Client: How can a binder grip a largely helical surface where greasy side chains lie among acids and lysines? Covering it means displacing water without stranding a charge. My target is the putative catalytic core domain-containing MazG NTP pyrophosphohydrolase from Eubacteriales, and the binder is a nanobody.

Target: MELVQVYDQYKNINKTLEAFLEKYIETEETMSAQSLQEIFQDTQGGIEKLLNDAAEVQVDCEHENDLKDLKYLMTDTLFLLMDLSNFCAHNEMGRCKMRAINYLGKRKRVEVFGQ

Starting nanobody: EVQLVESGGGVVQPGGSLRLSCAASGFSLGNRFMYWYRQAAGIERELIARIRVNGTINYVDSVKGRFTISRDNSENTMYLQMNSLRAEDTGLYYCAKKELVYRPTGDELIWGQGTLVTVSS

Consultant: The structures and binding outcomes here are all computed, not measured. Numbering runs sequentially along each chain, with no antibody scheme. Each round is made from, and compared with, the parent, meaning the best design so far.

Client: In which direction does P to T at position 104 push binding?

Consultant: Downward, by prediction. In the parent, this CDR3 proline rests against target loop residues T27 and E29. With threonine, no reliable bound arrangement emerges. Proline's ring may supply both a nonpolar surface and a useful backbone restraint.

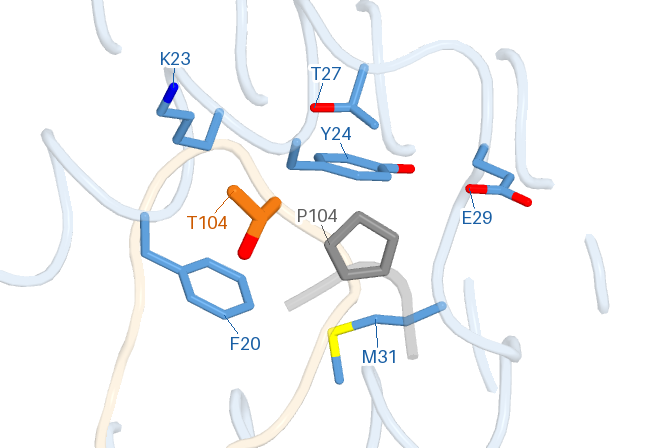
P to T at position 104, overlaid on the parent's pose, with the old side chain gray, the new one orange and target residues including T27 and E29 blue. Each close-up shows one of several predicted models, with close polar atoms joined by dashes; the discussion ignores those that don't recur across predictions.

Client: Does V to L at position 101 improve affinity?

Consultant: No, predicted affinity drops. This CDR3 valine only grazes target F20, yet the leucine variant cannot be placed with confidence. So slight a contact doesn't explain the loss.

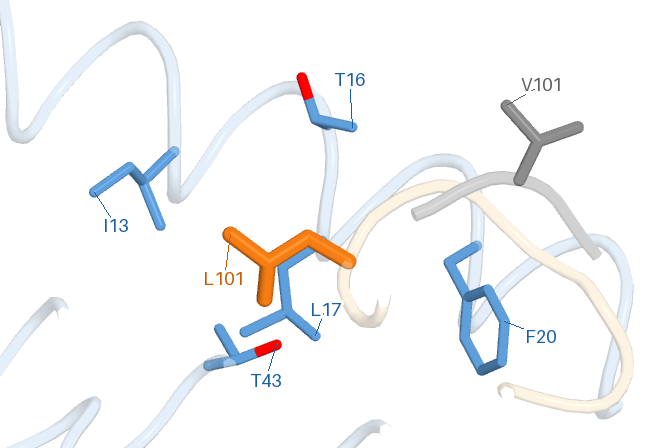
V to L at position 101, overlaid on the parent's pose, with target T16, L17 and F20.

Client: Is R to Y at position 32 likely to harm binding?

Consultant: Yes, it is predicted to be harmful. The CDR1 arginine forms a salt bridge with target D42, whereas the tyrosine variant has no dependable pose. A neutral ring is probably a poor substitute for a positive charge beside that acid.

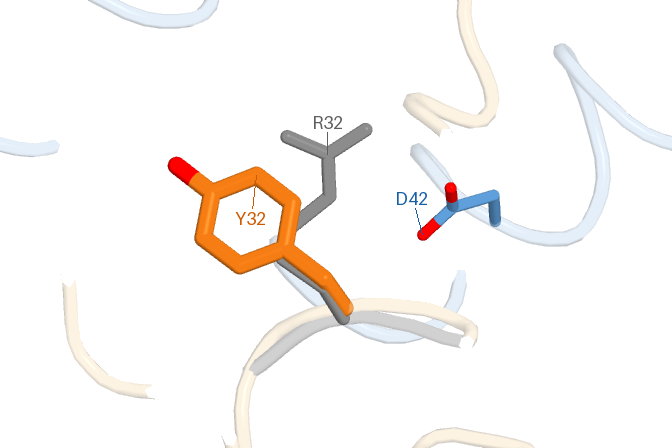
R to Y at position 32, overlaid on the parent's pose, with target D42.

Client: How does L to Y at position 100 alter recognition of the target?

Consultant: Modelled recognition worsens. The CDR3 leucine nestles against target T16, L17 and F20, a mostly nonpolar helical patch. With tyrosine the docking becomes uncertain, perhaps because the patch cannot accommodate a larger, rigid ring with a polar tip.

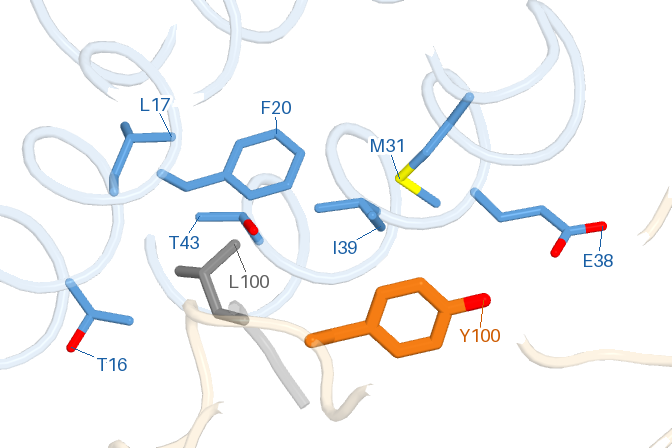
L to Y at position 100, with target T16, L17, F20 and I39.

Client: Any binding benefit from G to F at position 106?

Consultant: None; it's a predicted liability. This CDR3 glycine just brushes target M31, and the phenylalanine variant finds no convincing placement. The loop may need glycine's small size or backbone freedom.

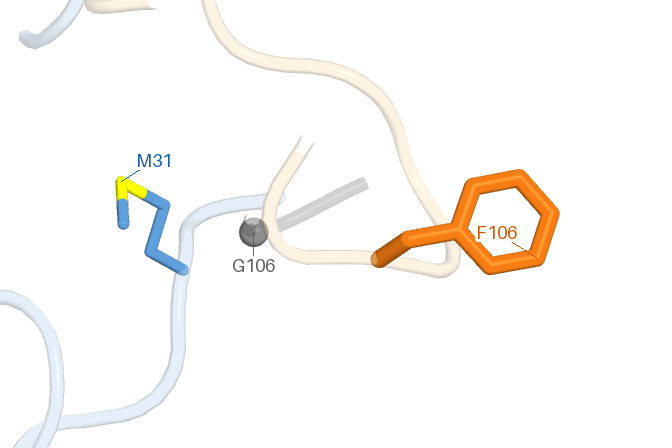
G to F at position 106, with target M31.

Client: Which way does Y to H at position 102 move binding?

Consultant: Downward, in the predictions. The CDR3 tyrosine lies against target F20, K23, Y24, T27 and M31, and hydrogen-bonds to the M31 backbone. Histidine leaves the pose unresolved. Its smaller, more polar ring probably cannot both cover that surface and reach the backbone.

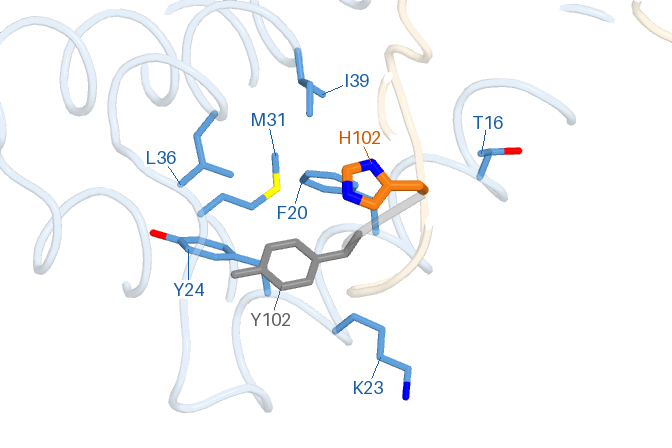
Y to H at position 102, overlaid on the parent's pose, with target F20, K23, Y24 and M31.

Client: Can you tell me whether N to L at position 31 improves affinity?

Consultant: Yes, predicted affinity improves greatly, and this becomes the parent. The CDR1 asparagine touches and hydrogen-bonds to target K49. Leucine gives up that bond but fits against target Q9, K49 and L50, while binder L100 loses contact with target L17. Burying nonpolar surface, including lysine's carbon stem, seems worth more here than a hydrogen bond that water can replace.

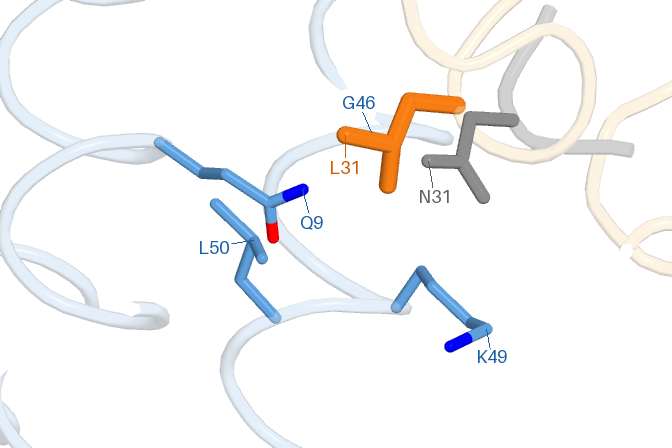
N to L at position 31, with target Q9, G46, K49 and L50.

Client: Is V to S at position 53 likely to hurt?

Consultant: No, it is predicted to help, and it carries forward. The CDR2 valine leans on target G45 and K49. Serine stays against G45 and hydrogen-bonds to its backbone, which glycine leaves accessible. Binder Y102 also gains target L36, but target E38 loses its hydrogen bond to binder Y35, salt bridge with R50 and packing against K98. With so much shifting, the new bond may be only part of the reason.

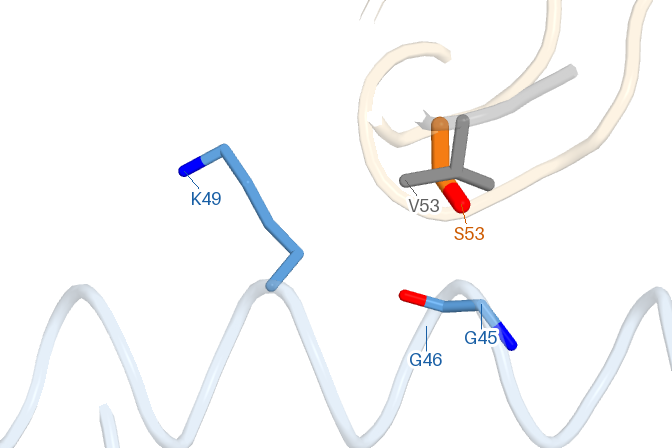
V to S at position 53, with target G45, G46 and K49.

Client: What does F to A at position 33 do to recognition?

Consultant: Predicted recognition worsens sharply. The CDR1 phenylalanine covers target Q41 and D42, while alanine keeps only the backbone hydrogen bond to D42. Binder L31 picks up target I13, and binder L100 trades target I39 for F20. The ring's packing appears important, even against polar residues.

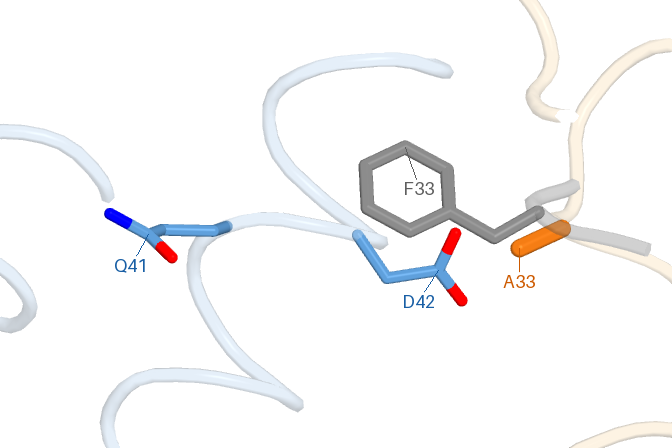
F to A at position 33, with target Q41 and D42.

Client: Any benefit from R to D at position 103?

Consultant: No predicted benefit and no harm, so the parent stays. Either residue at this CDR3 position merely skims target M31, which may be why reversing the charge is tolerated. Nearby changes may cancel: binder P104 gains target T30 and M31, and binder E108 hydrogen-bonds to target S35, while binder D107 leaves both target I39 and the like-charged E38.

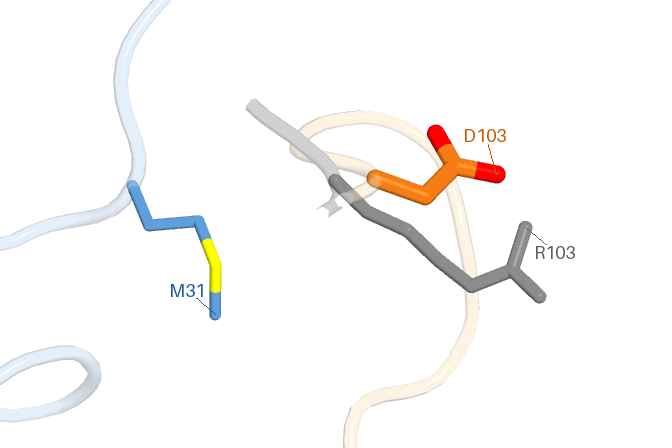
R to D at position 103, with target M31.

Client: Where do G to Q at position 30, F to N at position 33 and V to W at position 101 together push binding?

Consultant: Steeply downward, by prediction, and the pose changes. In CDR1, position 30 goes from grazing target K49 to grazing V4, and position 33 abandons target Q41 and D42 for a hydrogen bond to E111. Binder position 101, formerly near target F20, now meets Y72, L73, K106, R107 and V110, hydrogen-bonding to Y72. New contacts on another surface need not mean a better design, and no single mutation can take the blame.

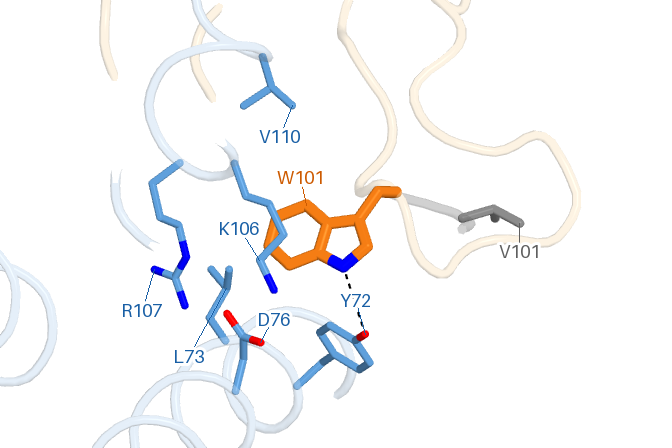
V to W at position 101, with the parent overlaid on the new pose, beside target Y72, L73, K106, R107 and V110.

Client: On the current parent, does R to Y at position 32 improve affinity?

Consultant: No, computed affinity drops. The salt bridge to target D42 gives way to glancing contact with I13 and D42. Binder L100 and D107 also lose target I39, although L100 gains target F20. Losing on both parents strengthens the case for a positive charge here.

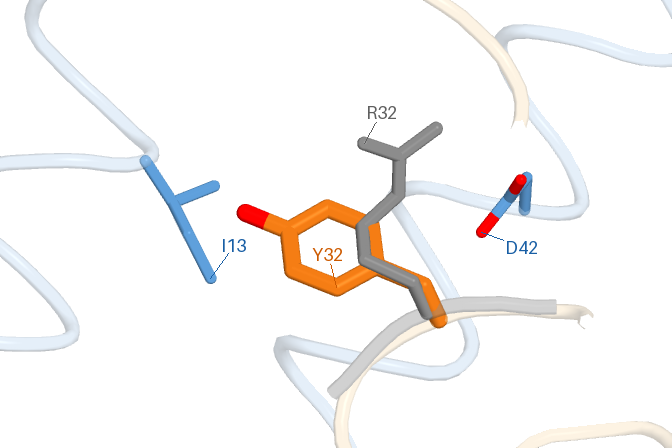
R to Y at position 32, with target I13 and D42.

Client: Is Y to D at position 102 likely to be harmful?

Consultant: Yes, severely so in the predictions. In this parent the tyrosine spans target F20, K23, Y24, T27, T30, M31 and L36, with hydrogen bonds to the E29 and M31 backbone. Aspartate yields no trustworthy pose. A short, charged side chain presumably leaves that space unfilled and is costly to bury.

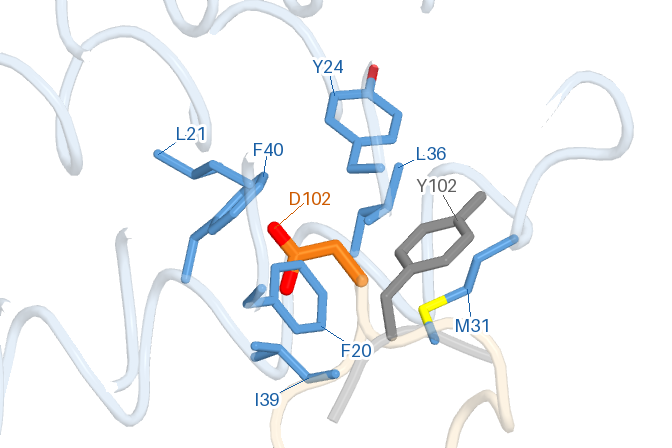
Y to D at position 102, overlaid on the parent's pose, with target F20, Y24, M31 and L36.

Client: How is recognition altered by combining R to N at position 32, V to I at position 101 and Y to F at position 102?

Consultant: Modelled recognition becomes far worse, with no credible docking. Asparagine lacks the charge that pairs with target D42, isoleucine adds bulk near target F20, and phenylalanine lacks the hydroxyl that can bond to the target's loop backbone. Any could contribute, so this doesn't isolate the hydroxyl's worth.

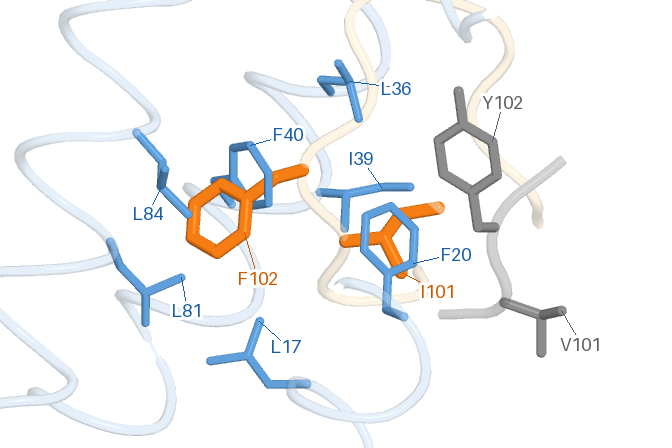
Y to F at position 102 and V to I at position 101, overlaid on the parent's pose, with target L17, F20, L36 and I39.

Client: Any benefit from E to D at position 99, R to D at position 103 and E to N at position 108 together?

Consultant: Yes, a predicted benefit, and all three CDR3 mutations carry forward. Positions 99 and 103 still only brush target I39 and M31, respectively. Binder N108 settles against target M31, where glutamate has no steady partner. Binder K98 gains target D42, and binder P104 gains target T30 and M31. Binder Y102 loses target L36, and binder D107 leaves target I39 and E38. The loop may sit better, with less repulsion between acids. The mutation at 103 is neutral alone, but the credit cannot be divided further.

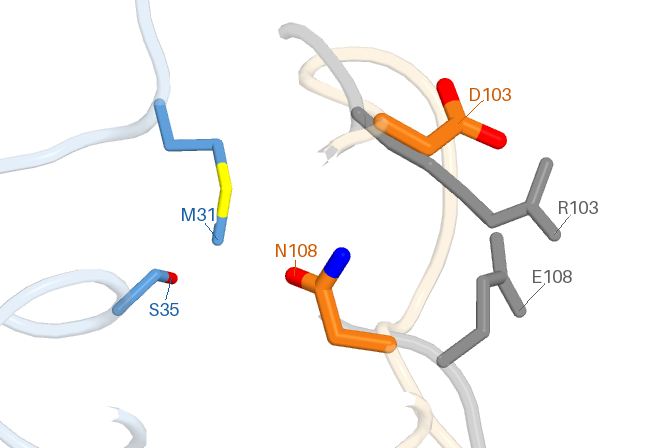
E to N at position 108 and R to D at position 103, with target M31 and S35.

Client: In which direction does P to Y at position 104 push binding?

Consultant: Downward, as modelled. Tyrosine retains proline's contacts with target E29, T30 and M31 and adds T27, while binder Y102 gains a hydrogen bond to target T30. The contacts don't explain the decline. Since threonine also loses, proline's hold on loop shape may be what matters.

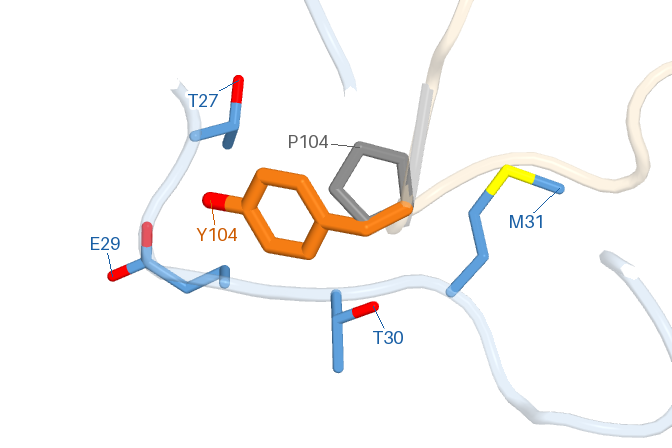
P to Y at position 104, with target T27, E29, T30 and M31.

Client: Does F to A at position 33 improve affinity in this parent?

Consultant: No, expected affinity drops. Again the backbone hydrogen bond to target D42 survives while the packing against Q41 and D42 disappears. Binder K98, L100 and Y102 also lose contacts with target D42, I39 and the E29 backbone, respectively, suggesting that the ring helps seat CDR3 too.

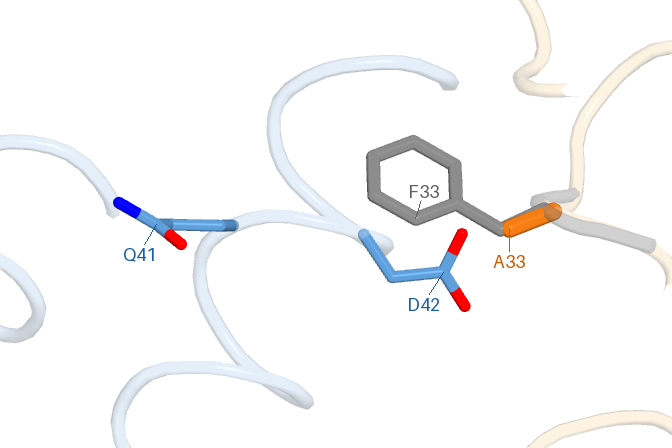
F to A at position 33, with target Q41 and D42.

Client: Is S to V at position 53 likely to harm binding?

Consultant: No, it is predicted to be about neutral, so serine stays. Valine gives up the hydrogen bond to the target G45 backbone but lies against G45, G46 and K49. Packing may compensate here, so serine's earlier advantage seems to depend on the rest of the binder.

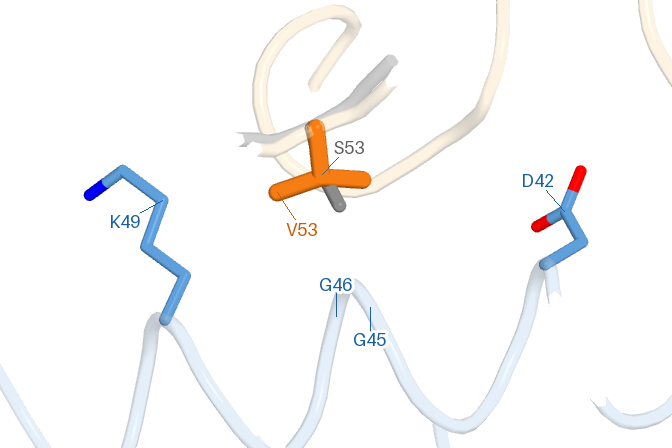
S to V at position 53, with target G45, G46 and K49.

Client: How do G to D at position 30, R to Y at position 32 and F to A at position 33 jointly alter recognition?

Consultant: Predicted recognition worsens greatly. Binder D30 turns a glancing contact with target K49 into packing and a salt bridge. However, binder Y32 forfeits the bridge to target D42 and only skims I13, while binder A33 touches target D42 but loses Q41 and the backbone hydrogen bond. Contacts shift in CDR2 and CDR3 as well. The new charge pair apparently cannot offset two mutations that each lose alone, and its own value remains unknown.

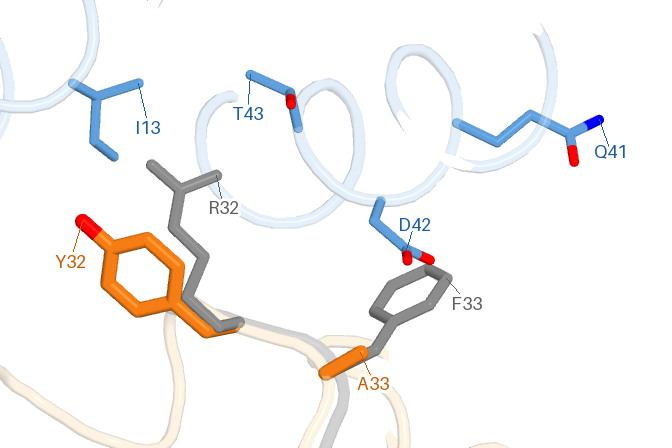
F to A at position 33 and R to Y at position 32, with target I13, Q41, D42 and T43.

Client: Which design comes out best overall?

Consultant: The one carrying N to L at position 31, V to S at position 53, E to D at position 99, R to D at position 103 and E to N at position 108. Its predicted binding is far better than the start's, and its interface is modelled with confidence.

Final nanobody: EVQLVESGGGVVQPGGSLRLSCAASGFSLGLRFMYWYRQAAGIERELIARIRSNGTINYVDSVKGRFTISRDNSENTMYLQMNSLRAEDTGLYYCAKKDLVYDPTGDNLIWGQGTLVTVSS

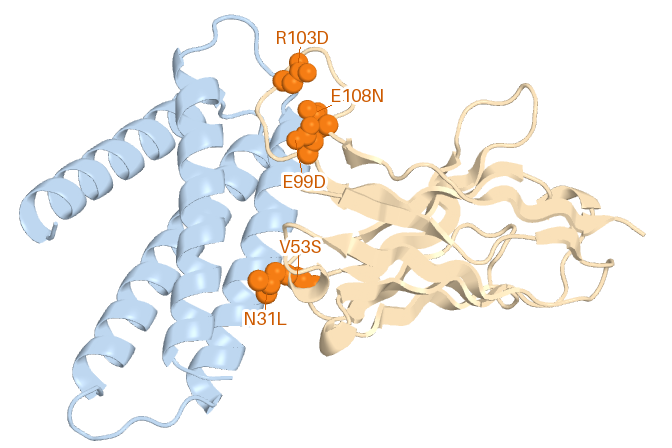
The whole final complex, with the target pale blue, the binder pale orange and side chains that differ from the start as orange spheres.

Client: What does this target want from a binder?

Consultant: In CDR1, the predictions favor a nonpolar leucine at 31 against target Q9, K49 and L50, a positive arginine at 32 paired with target D42, and an aromatic phenylalanine at 33 over target Q41 and D42. In CDR2, a small residue at 53 suits target G45, with serine matching or beating valine.

In CDR3, they favor leucine at 100 against target T16 and I39, tyrosine at 102 to cover target F20, K23 and Y24 while bonding to the loop backbone, and proline at 104 beside that loop. Binder K98 pairs with target E38, though it is never varied, and binder D99, D103 and N108 are favored as a set.

They argue against removing the charge at 32, shrinking the rings at 33 or 102, replacing the proline at 104, or adding bulk at 100, 101 or 106, even where the existing residue hardly meets the target.